# Antibody Fv variants against diadenosine hexaphosphate hydrolase

The target is diadenosine hexaphosphate hydrolase from Pseudovibrio.

Target sequence: MTLGVRVAAFDSENRVLLVRHQYLTGWYLPGGGVDAGETLAEAARRELYEETGYGCNLDLVLLSMYFNRMGTGRDHVGLFKAVLTGQDADWRRPVMEIAELQLFAMDALPEGLSPATQRRLHEIADNRAPQPYW

Starting Fv, heavy chain (HC) and light chain (LC), each numbered sequentially: VH: EVQLVQSGAEVKKPGSSVKVSCKASGGSSRKIFISWVRQAPGQGLEWMGVIVPRHGITNYAQKFQGRVTITADESTSTAYMELSSLRSEDTAVYYCARGLFKTGELDYWGQGTLVTVSS VL: NFMLTQPHSVSESPGKTVTISCTRSSGSISSTYVQWYQQRPGSAPTTVIYENNKRPSGVPDRFSGSIDSSSNSASLTISGLKTEDEADYYCQSPVLSSFAVVFGGGTKLTVL

Backbone model:
């Protein structure tokens, strides 16, 4: 059984931060696995910073836990909502992992969102009850 | 405290195959790849191929395409490189090395495995 | 893919400064990072420079790295040369999206 986190992080203009990976097609919420010795919120903030250079509020909110039926069939994902505080000017893009990052207005989301990213952003935008599956 | 420990030296005949193991311990297994690099006596470093276990990605240098197979077993934190149809010019020290997604740096190297191909 | 070209050998006297070049054949050297490895006989390579110009812990500050976009090259500079710096030196860059890496041909440094 594995635990992962994903972060729907918004700036003051309600734009969401998305990433494109070098090794995956499409746009994704920033995120990754939870390391030993850290909470889910700590992992969410760490992954957000590692992948994008952005910090966020300390009281970020866990929206829901989702079961990811794909992959190993034993993976769970926590989705957080966060407010961006700014990008570290000294941050360097992890060039073999992250091809691009960008802020998008919720009414101007890019083509090629991963299906899960699209579902989660739709749930947030329309204030819908979370589905149980990622 | 990251360590990569490789299997021991091998002596092989031409036309045979060799399978070298590389067991990783310590450190995070997130956002890394494992490369295989060889070095013939008196020669430079030659990249052979890569595996990214968590994403199921492999890639091989064109020179070795069709002769090399790189696999990994995440349950044992072990990568394997198999080279088939061995020739005398395959005599070399074979290294595994951990690569970082962030920079492409190979930050930890195994101790090397000498493979000698002789008749 | 691209190639990285290094001089085959360089030599210099103790206490002096040497620079080893690494020229990229296609695409910009600035599009990714350059690493430098030191290899002594019988040993695996070890990093002396990563991310173009950063030193790992334990590497003396007389080792430095730089990038020159106009010549599409990287340089390893070793000042205050010591006899212990005699080794082979390799530059390296990754190929983005494929996880492949490219090595230069290596440079033998002799300290006379």
């Amino acid at each position: 059984m594995t635990l992962g986190v994903r972060v729907a992080a918004f700036d003051s203009e309600n734009r969401v931060l998305l990433v494109r990976h070098q090794y995956l097609t499409g746009w994704y919420l920033p995120g990754g696995g939870v390391d030993a010795g850290e909470t889910l919120a700590e992992a969410a903030r760490r992954e957000l910073y590692e992948e994008t250079g952005y910090g966020c509020n300390l009281d970020l909110v866990l929206l829901s836990m989702y079961f990811n039926r794909m992959g190993t069939g034993r993976d769970h994902v926590g989705l957080f909502k966060a407010v961006l505080t700014g990008q570290d000017a000294d941050w360097r893009r992890p060039v073999m992992e992250i091809a691009e990052l960008q802020l998008f207005a919720m009414d101007a989301l890019p083509e090629g969102l991963s299906p899960a990213t699209q579902r989660r952003l739709h749930e947030i935008a329309d204030n819908r009850a979370p589905q149980p599956y990622w | 405290e990251v360590q990569l420990v490789q299997s021991g030296a091998e002596v092989k005949k031409p036309g045979s195959s060799v399978k070298v193991s590389c067991k990783a311990s310590g450190g995070s297994s997130r956002k890394i790849f494992i490369s295989w690099v060889r070095q013939a006596p008196g020669q430079g470093l030659e990249w052979m191929g890569v595996i990214v276990p968590r994403h199921g990605i492999t890639n091989y240098a064109q020179k070795f395409q069709g002769r090399v197979t790189i696999t990994a077993d995440e349950s044992t934190s072990t990568a394997y490189m198999e080279l088939s149809s061995l020739r005398s010019e395959d005599t070399a020290v074979y290294y595994c090395a951990r690569g970082l997604f962030k920079t492409g740096e190979l930050d930890y190297w195994g101790q090397g495995t000498l493979v000698t191909v002789s008749s | 893919n691209f190639m990285l070209t290094q001089p085959h050998s360089v030599s210099e006297s103790p206490g002096k400064t040497v620079t080893i070049s690494c020229t990229r054949s296609s695409g910009s050297i600035s599009s990714t990072y350059v690493q430098w490895y030191q290899q002594r006989p019988g040993s695996a390579p070890t990093t002396v420079i990563y991310e173009n110009n950063k030193r790992p812990s334990g590497v003396p500050d007389r080792f430095s790295g730089s990038i020159d976009s106009s010549s599409n090259s990287a340089s390893l500079t070793i000042s205050g040369l010591k006899t212990e710096d005699e080794a082979d030196y390799y530059c390296q860059s990754p190929v983005l999206s494929s996880f492949a890496v490219v090595f230069g041909g290596g440079t033998k440094l002799t300290v006379l």

All structures and effects on binding described here are computational predictions, not measurements.

## Target Y23 and the light-chain face

Step 1 swaps HC I57→P in CDR-H2, where the isoleucine rests against target Y23. Basically, the swap moves predicted binding neither up nor down, and the starting design remains the reference, the best design so far. The proline has no steady target contact, HC H55 also loses its packing on Y23, and LC K54 picks up target R92. The isoleucine's contact probably contributes little, although the gain elsewhere could mask a loss.

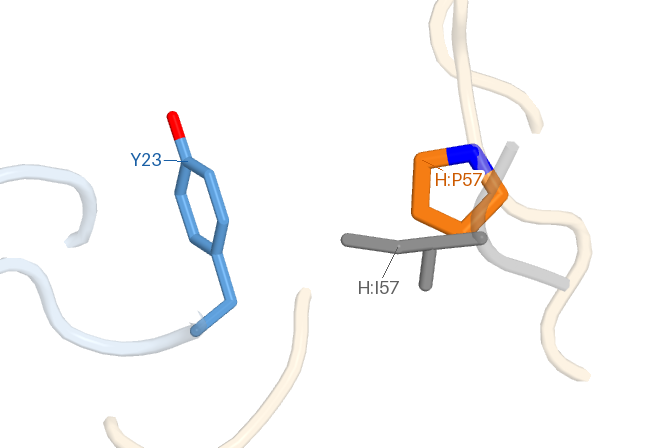
HC I57→P beside target Y23, with the old side chain in gray, the new one in orange and the target in blue. In every panel, a dashed line is a polar contact in that particular model; the text goes by what most predictions agree on, which may be fewer bonds.

Step 2 makes LC Y33→A in CDR-L1. The tyrosine hydrogen-bonds to the backbone of target R93 and lies against target V95. Judged against the reference, the variant's predicted hold on the target is far looser. It cannot be placed on the target with confidence, so its contacts are unknown. Alanine has neither the ring nor the hydroxyl, and losing both plausibly removes an anchor on this target loop.

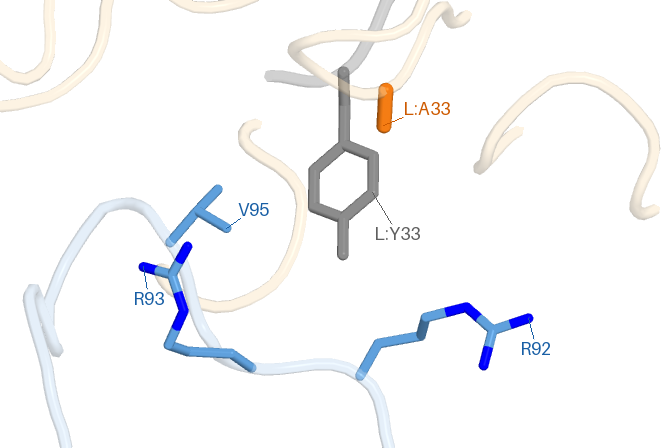
LC Y33→A with target R92, R93 and V95.

Step 3 tries LC P94→I in CDR-L3, where the proline sits against target M96. The thing to know about this swap is that it greatly weakens the modelled interaction. No reliable bound arrangement emerges. A branched side chain may crowd M96, or the binder loop may depend on proline's restricted backbone for its shape.

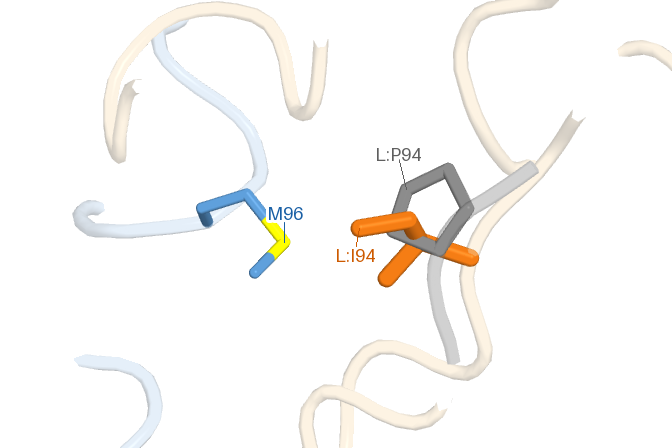
LC P94→I next to target M96.

## Between target M96 and Y23

Step 4 swaps HC F101→L in CDR-H3. The phenylalanine contacts target Y23 and E97, and its backbone hydrogen-bonds to that of target M96. With this swap, the binder is predicted to bind better, and the variant becomes the reference. Leucine keeps the backbone bond and now packs against M96 itself. A smaller aliphatic side chain likely fits beside the methionine more comfortably than a broad, rigid ring.

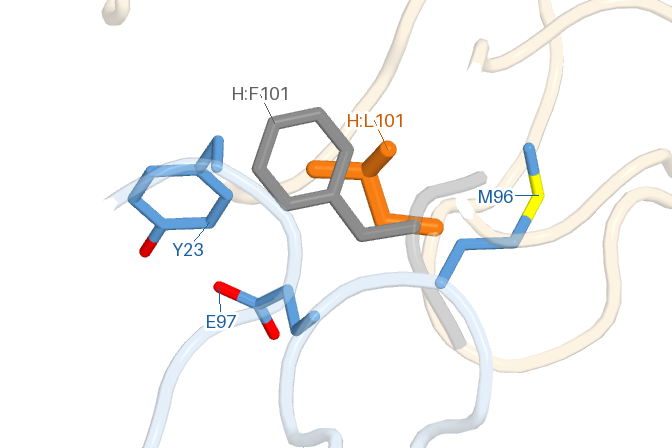
HC F101→L among target Y23, M96 and E97.

Step 5 makes LC F99→Q in CDR-L3, replacing a ring that touches target Y23 and M96. In effect, computed binding stays about where it is, and the swap is not kept. Glutamine gives up Y23 but stays against M96 and hydrogen-bonds to its backbone. The new polar bond may roughly repay the lost aromatic packing.

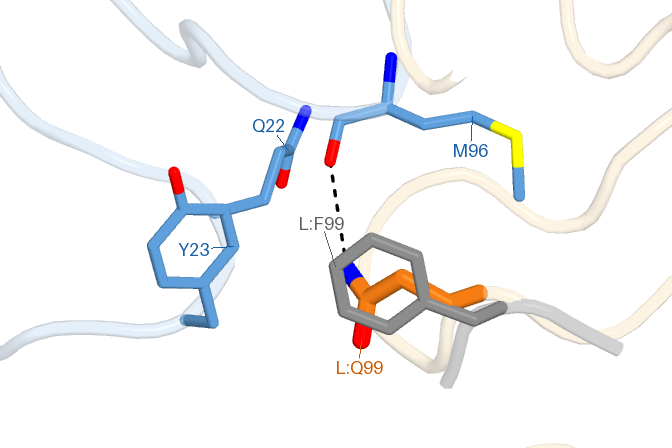
LC F99→Q with target Q22, Y23 and M96.

Step 6 tries HC H55→N in CDR-H2. In the current reference, the histidine both leans on target Y23 and hydrogen-bonds to it. Compared with that design, the variant has a looser predicted grip. Asparagine finds no lasting contact, and HC R30 loses its salt bridges to target E47 and E50, along with its closeness to target R46. The shorter side chain probably cannot reach Y23, which may let the neighbouring heavy-chain loop shift.

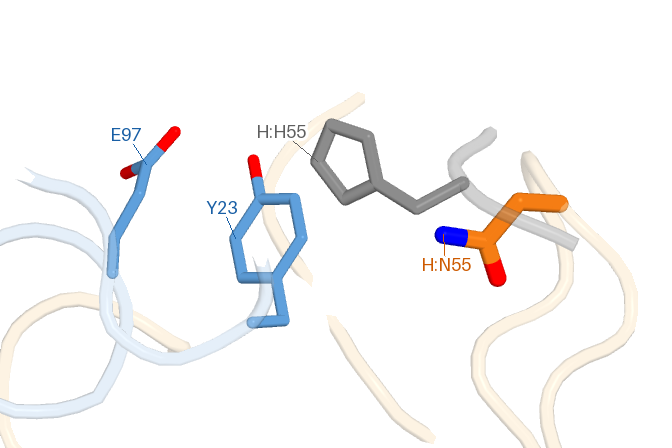
HC H55→N near target Y23 and E97.

## CDR-H1, CDR-H3 and the acidic patch

Step 7 swaps HC R30→Q in CDR-H1. The arginine lies against target D35 and forms salt bridges with D35, E47 and E50, but it also sits near the positive target R46. The point to note is that the swap leaves the predicted interaction essentially alone, so the reference stands. Glutamine holds no steady contact, and HC K31 now lies near R46. The arginine's bridges may be worth little once repulsion from R46 and the cost of shedding water are paid.

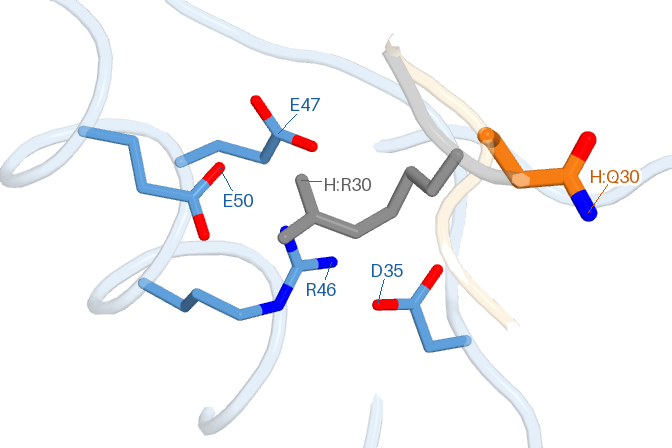
HC R30→Q facing target D35, R46, E47 and E50.

Step 8 makes HC G104→E in CDR-H3, where the glycine only grazes target M96. If this swap is made, the binder is expected to bind far worse. The modelled complex is too uncertain to read contacts from. There may be no room for a charged side chain beside the methionine, or the loop may need a backbone shape that glycine adopts most easily.

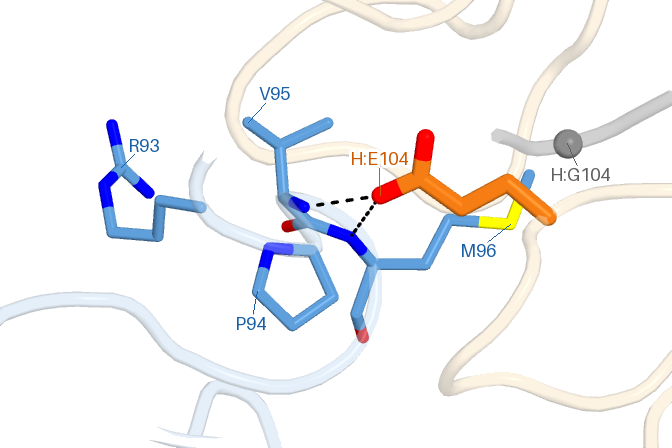
HC G104→E alongside target R93, P94, V95 and M96.

Step 9 tries HC K31→A in CDR-H1. The lysine pairs with target E47, E50 and E97 and also packs against E97. Put simply, the swap pushes predicted binding sharply downward. Alanine just brushes E97, the salt bridges are gone, and HC L101 comes off target M96. Unlike its neighbour HC R30, this lysine seems to supply a charge that the acidic patch needs, and it may also help seat CDR-H3.

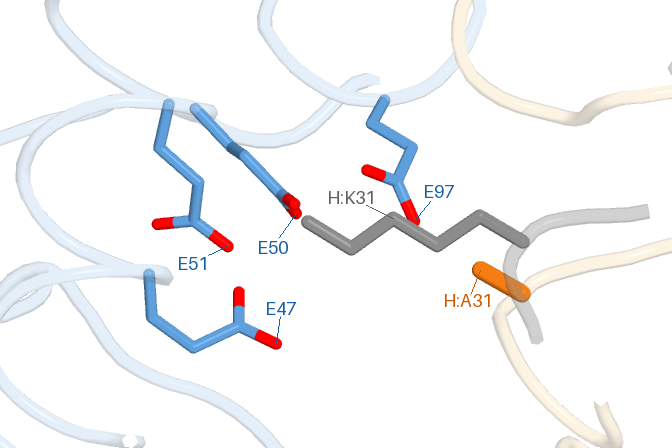
HC K31→A with target E47, E50, E51 and E97.

## The target loop at V95 and M96

Step 10 swaps LC P94→A, again replacing the proline that meets target M96. Next to the reference, this variant's computed hold is looser. Alanine still reaches M96, but HC F33 and HC L101 both lose their packing on it. Since a small replacement and a bulky one both fall short, crowding alone is an unlikely explanation. Proline probably helps shape the pocket that the two chains form around the methionine.

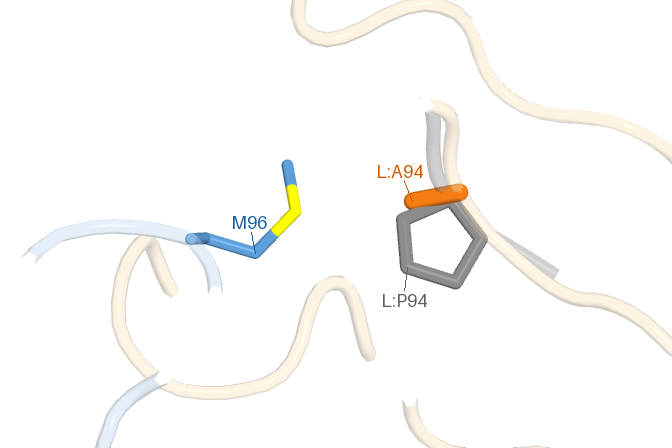
LC P94→A beside target M96.

Step 11 makes LC L96→N in CDR-L3, where the leucine touches target V95. What matters about this swap is that it greatly strengthens the predicted interaction, and it joins HC L101 in the reference. Asparagine still lies against V95, and the only addition elsewhere is a like-charge approach of HC K31 to target R46. These contacts do not explain the gain. One possibility is that a compact polar group suits a partly exposed position better than leucine does.

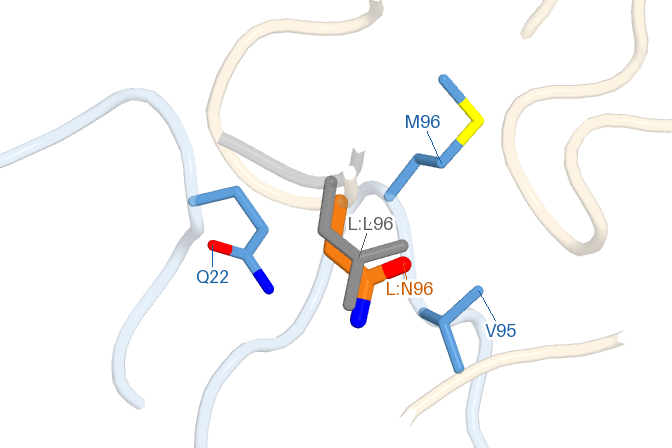
LC L96→N with target Q22, V95 and M96.

Step 12 tries HC F33→G in CDR-H1, where the ring presses on target M96. With glycine here, the binder is predicted to bind much worse. The position no longer holds the target, and HC L101 also loses M96, while HC K102 gains packing on target R92. The ring likely forms a wall of the methionine pocket, and glycine may both open that wall and loosen the backbone.

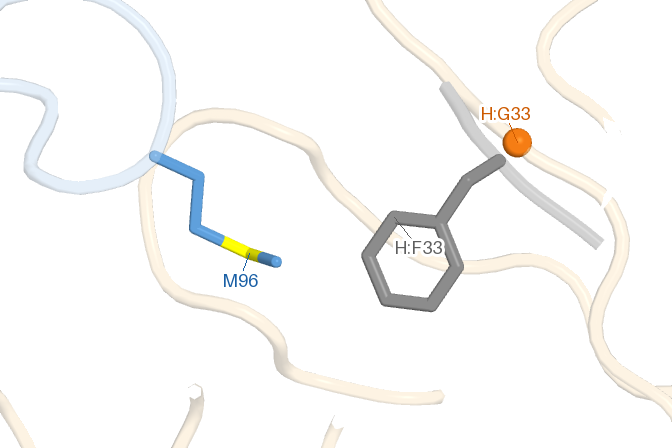
HC F33→G next to target M96.

Step 13 swaps HC T103→S in CDR-H3. The threonine makes only glancing contact with target V95 and M96. Basically, the swap pushes modelled binding upward, and it is carried into the reference. Serine touches the same residues just as lightly, but the adjacent HC K102 now lies against target R92. The benefit may be indirect, with removal of threonine's methyl group letting the loop settle more closely.

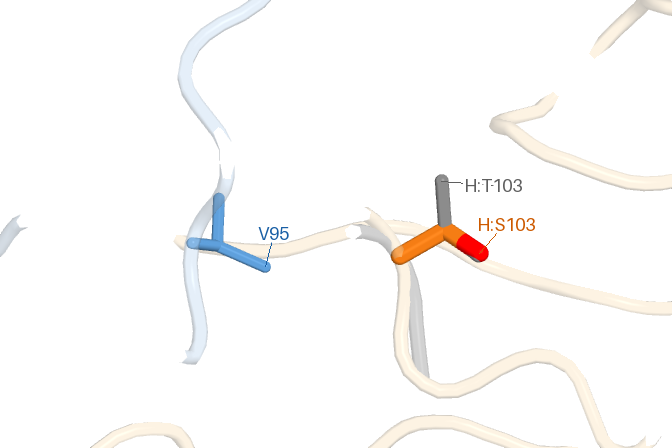
HC T103→S near target V95.

Step 14 makes LC N96→Y, exchanging the asparagine that rests on target V95. Judged against the reference, the variant's expected grip is far looser. Tyrosine keeps the V95 contact, but the heavy chain's contacts rearrange. HC R30 stops packing on target D35 and HC L101 on target E97, while HC I57 meets target Y23, and HC K31 leaves target R46 and bridges to E97. The large ring may tilt the whole Fv, which would fit a position that prefers asparagine to both larger, more hydrophobic residues.

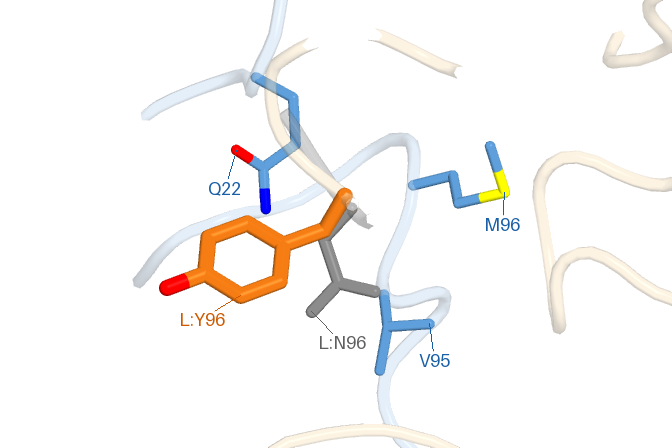
LC N96→Y with target Q22, V95 and M96.

## The target glutamates opposite CDR-H1

Step 15 tries HC K31→R. In this reference, the lysine bridges to target E47 and E50, lies against E97 and sits near R46. The thing to know here is that the swap weakens the computed interaction. Arginine keeps those contacts and adds salt bridges to target E51 and E97, while HC K102 loses its packing on target R92. Positive charge alone is apparently not enough, and the bulkier head group may gain its extra pairings at the expense of fit elsewhere.

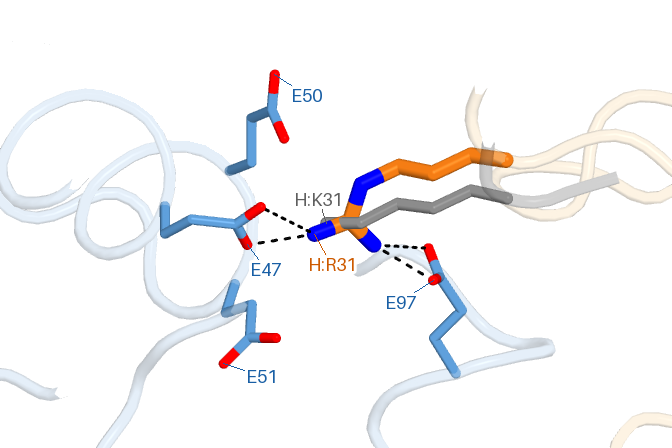
HC K31→R among target E47, E50, E51 and E97.

## The interface as a whole

The best design overall is the reference set in step 13, carrying HC F101→L, HC T103→S and LC L96→N. It is predicted to bind far better than the start, and its interface is modelled with confidence.

Final design: VH: EVQLVQSGAEVKKPGSSVKVSCKASGGSSRKIFISWVRQAPGQGLEWMGVIVPRHGITNYAQKFQGRVTITADESTSTAYMELSSLRSEDTAVYYCARGLLKSGELDYWGQGTLVTVSS VL: NFMLTQPHSVSESPGKTVTISCTRSSGSISSTYVQWYQQRPGSAPTTVIYENNKRPSGVPDRFSGSIDSSSNSASLTISGLKTEDEADYYCQSPVNSSFAVVFGGGTKLTVL

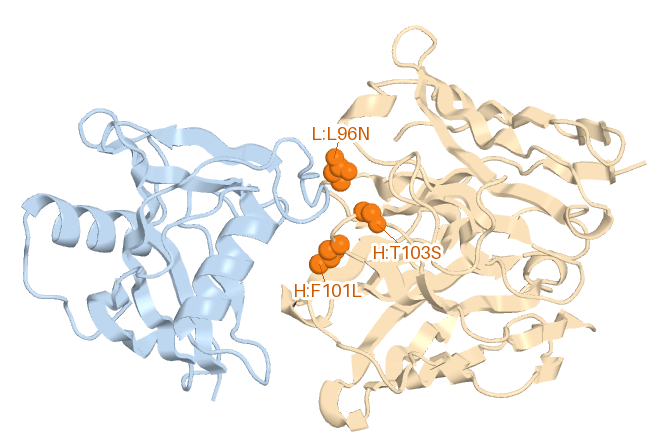
The whole final complex, with the target in pale blue, the binder in pale orange and the side chains that differ from the start as orange spheres.

The predictions favor a binder that closes around the target loop from R92 to E97, with M96 at the centre. Around that methionine they favor a ring at HC 33, proline at LC 94 and leucine over phenylalanine at HC 101. Hydrogen bonds to the target backbone hold the loop, running from HC L101 to M96, HC K102 to V95 and R92, and LC Y33 to R93, and that tyrosine is worth keeping. LC E51, N53 and K54 also meet target R92 in the final model, though no swap tests them.

Beside the loop, the predictions prefer compact residues: asparagine at LC 96, serine at HC 103 and glycine at HC 104. Farther out, they favor lysine at HC 31 for the acidic patch and histidine at HC 55 for target Y23. HC 30, HC 57 and LC 99 each tolerate the one replacement tried, so they appear to offer the most freedom.

The changes to avoid, by these predictions, are hollowing out the M96 pocket, stripping the side chain from LC Y33 or HC K31, putting a bulky hydrophobic residue at LC 96 and introducing glutamate at HC 104. Salt bridges alone are a poor guide to predicted binding here, since HC 30 gives them up at no clear cost and arginine at HC 31 adds them yet does worse.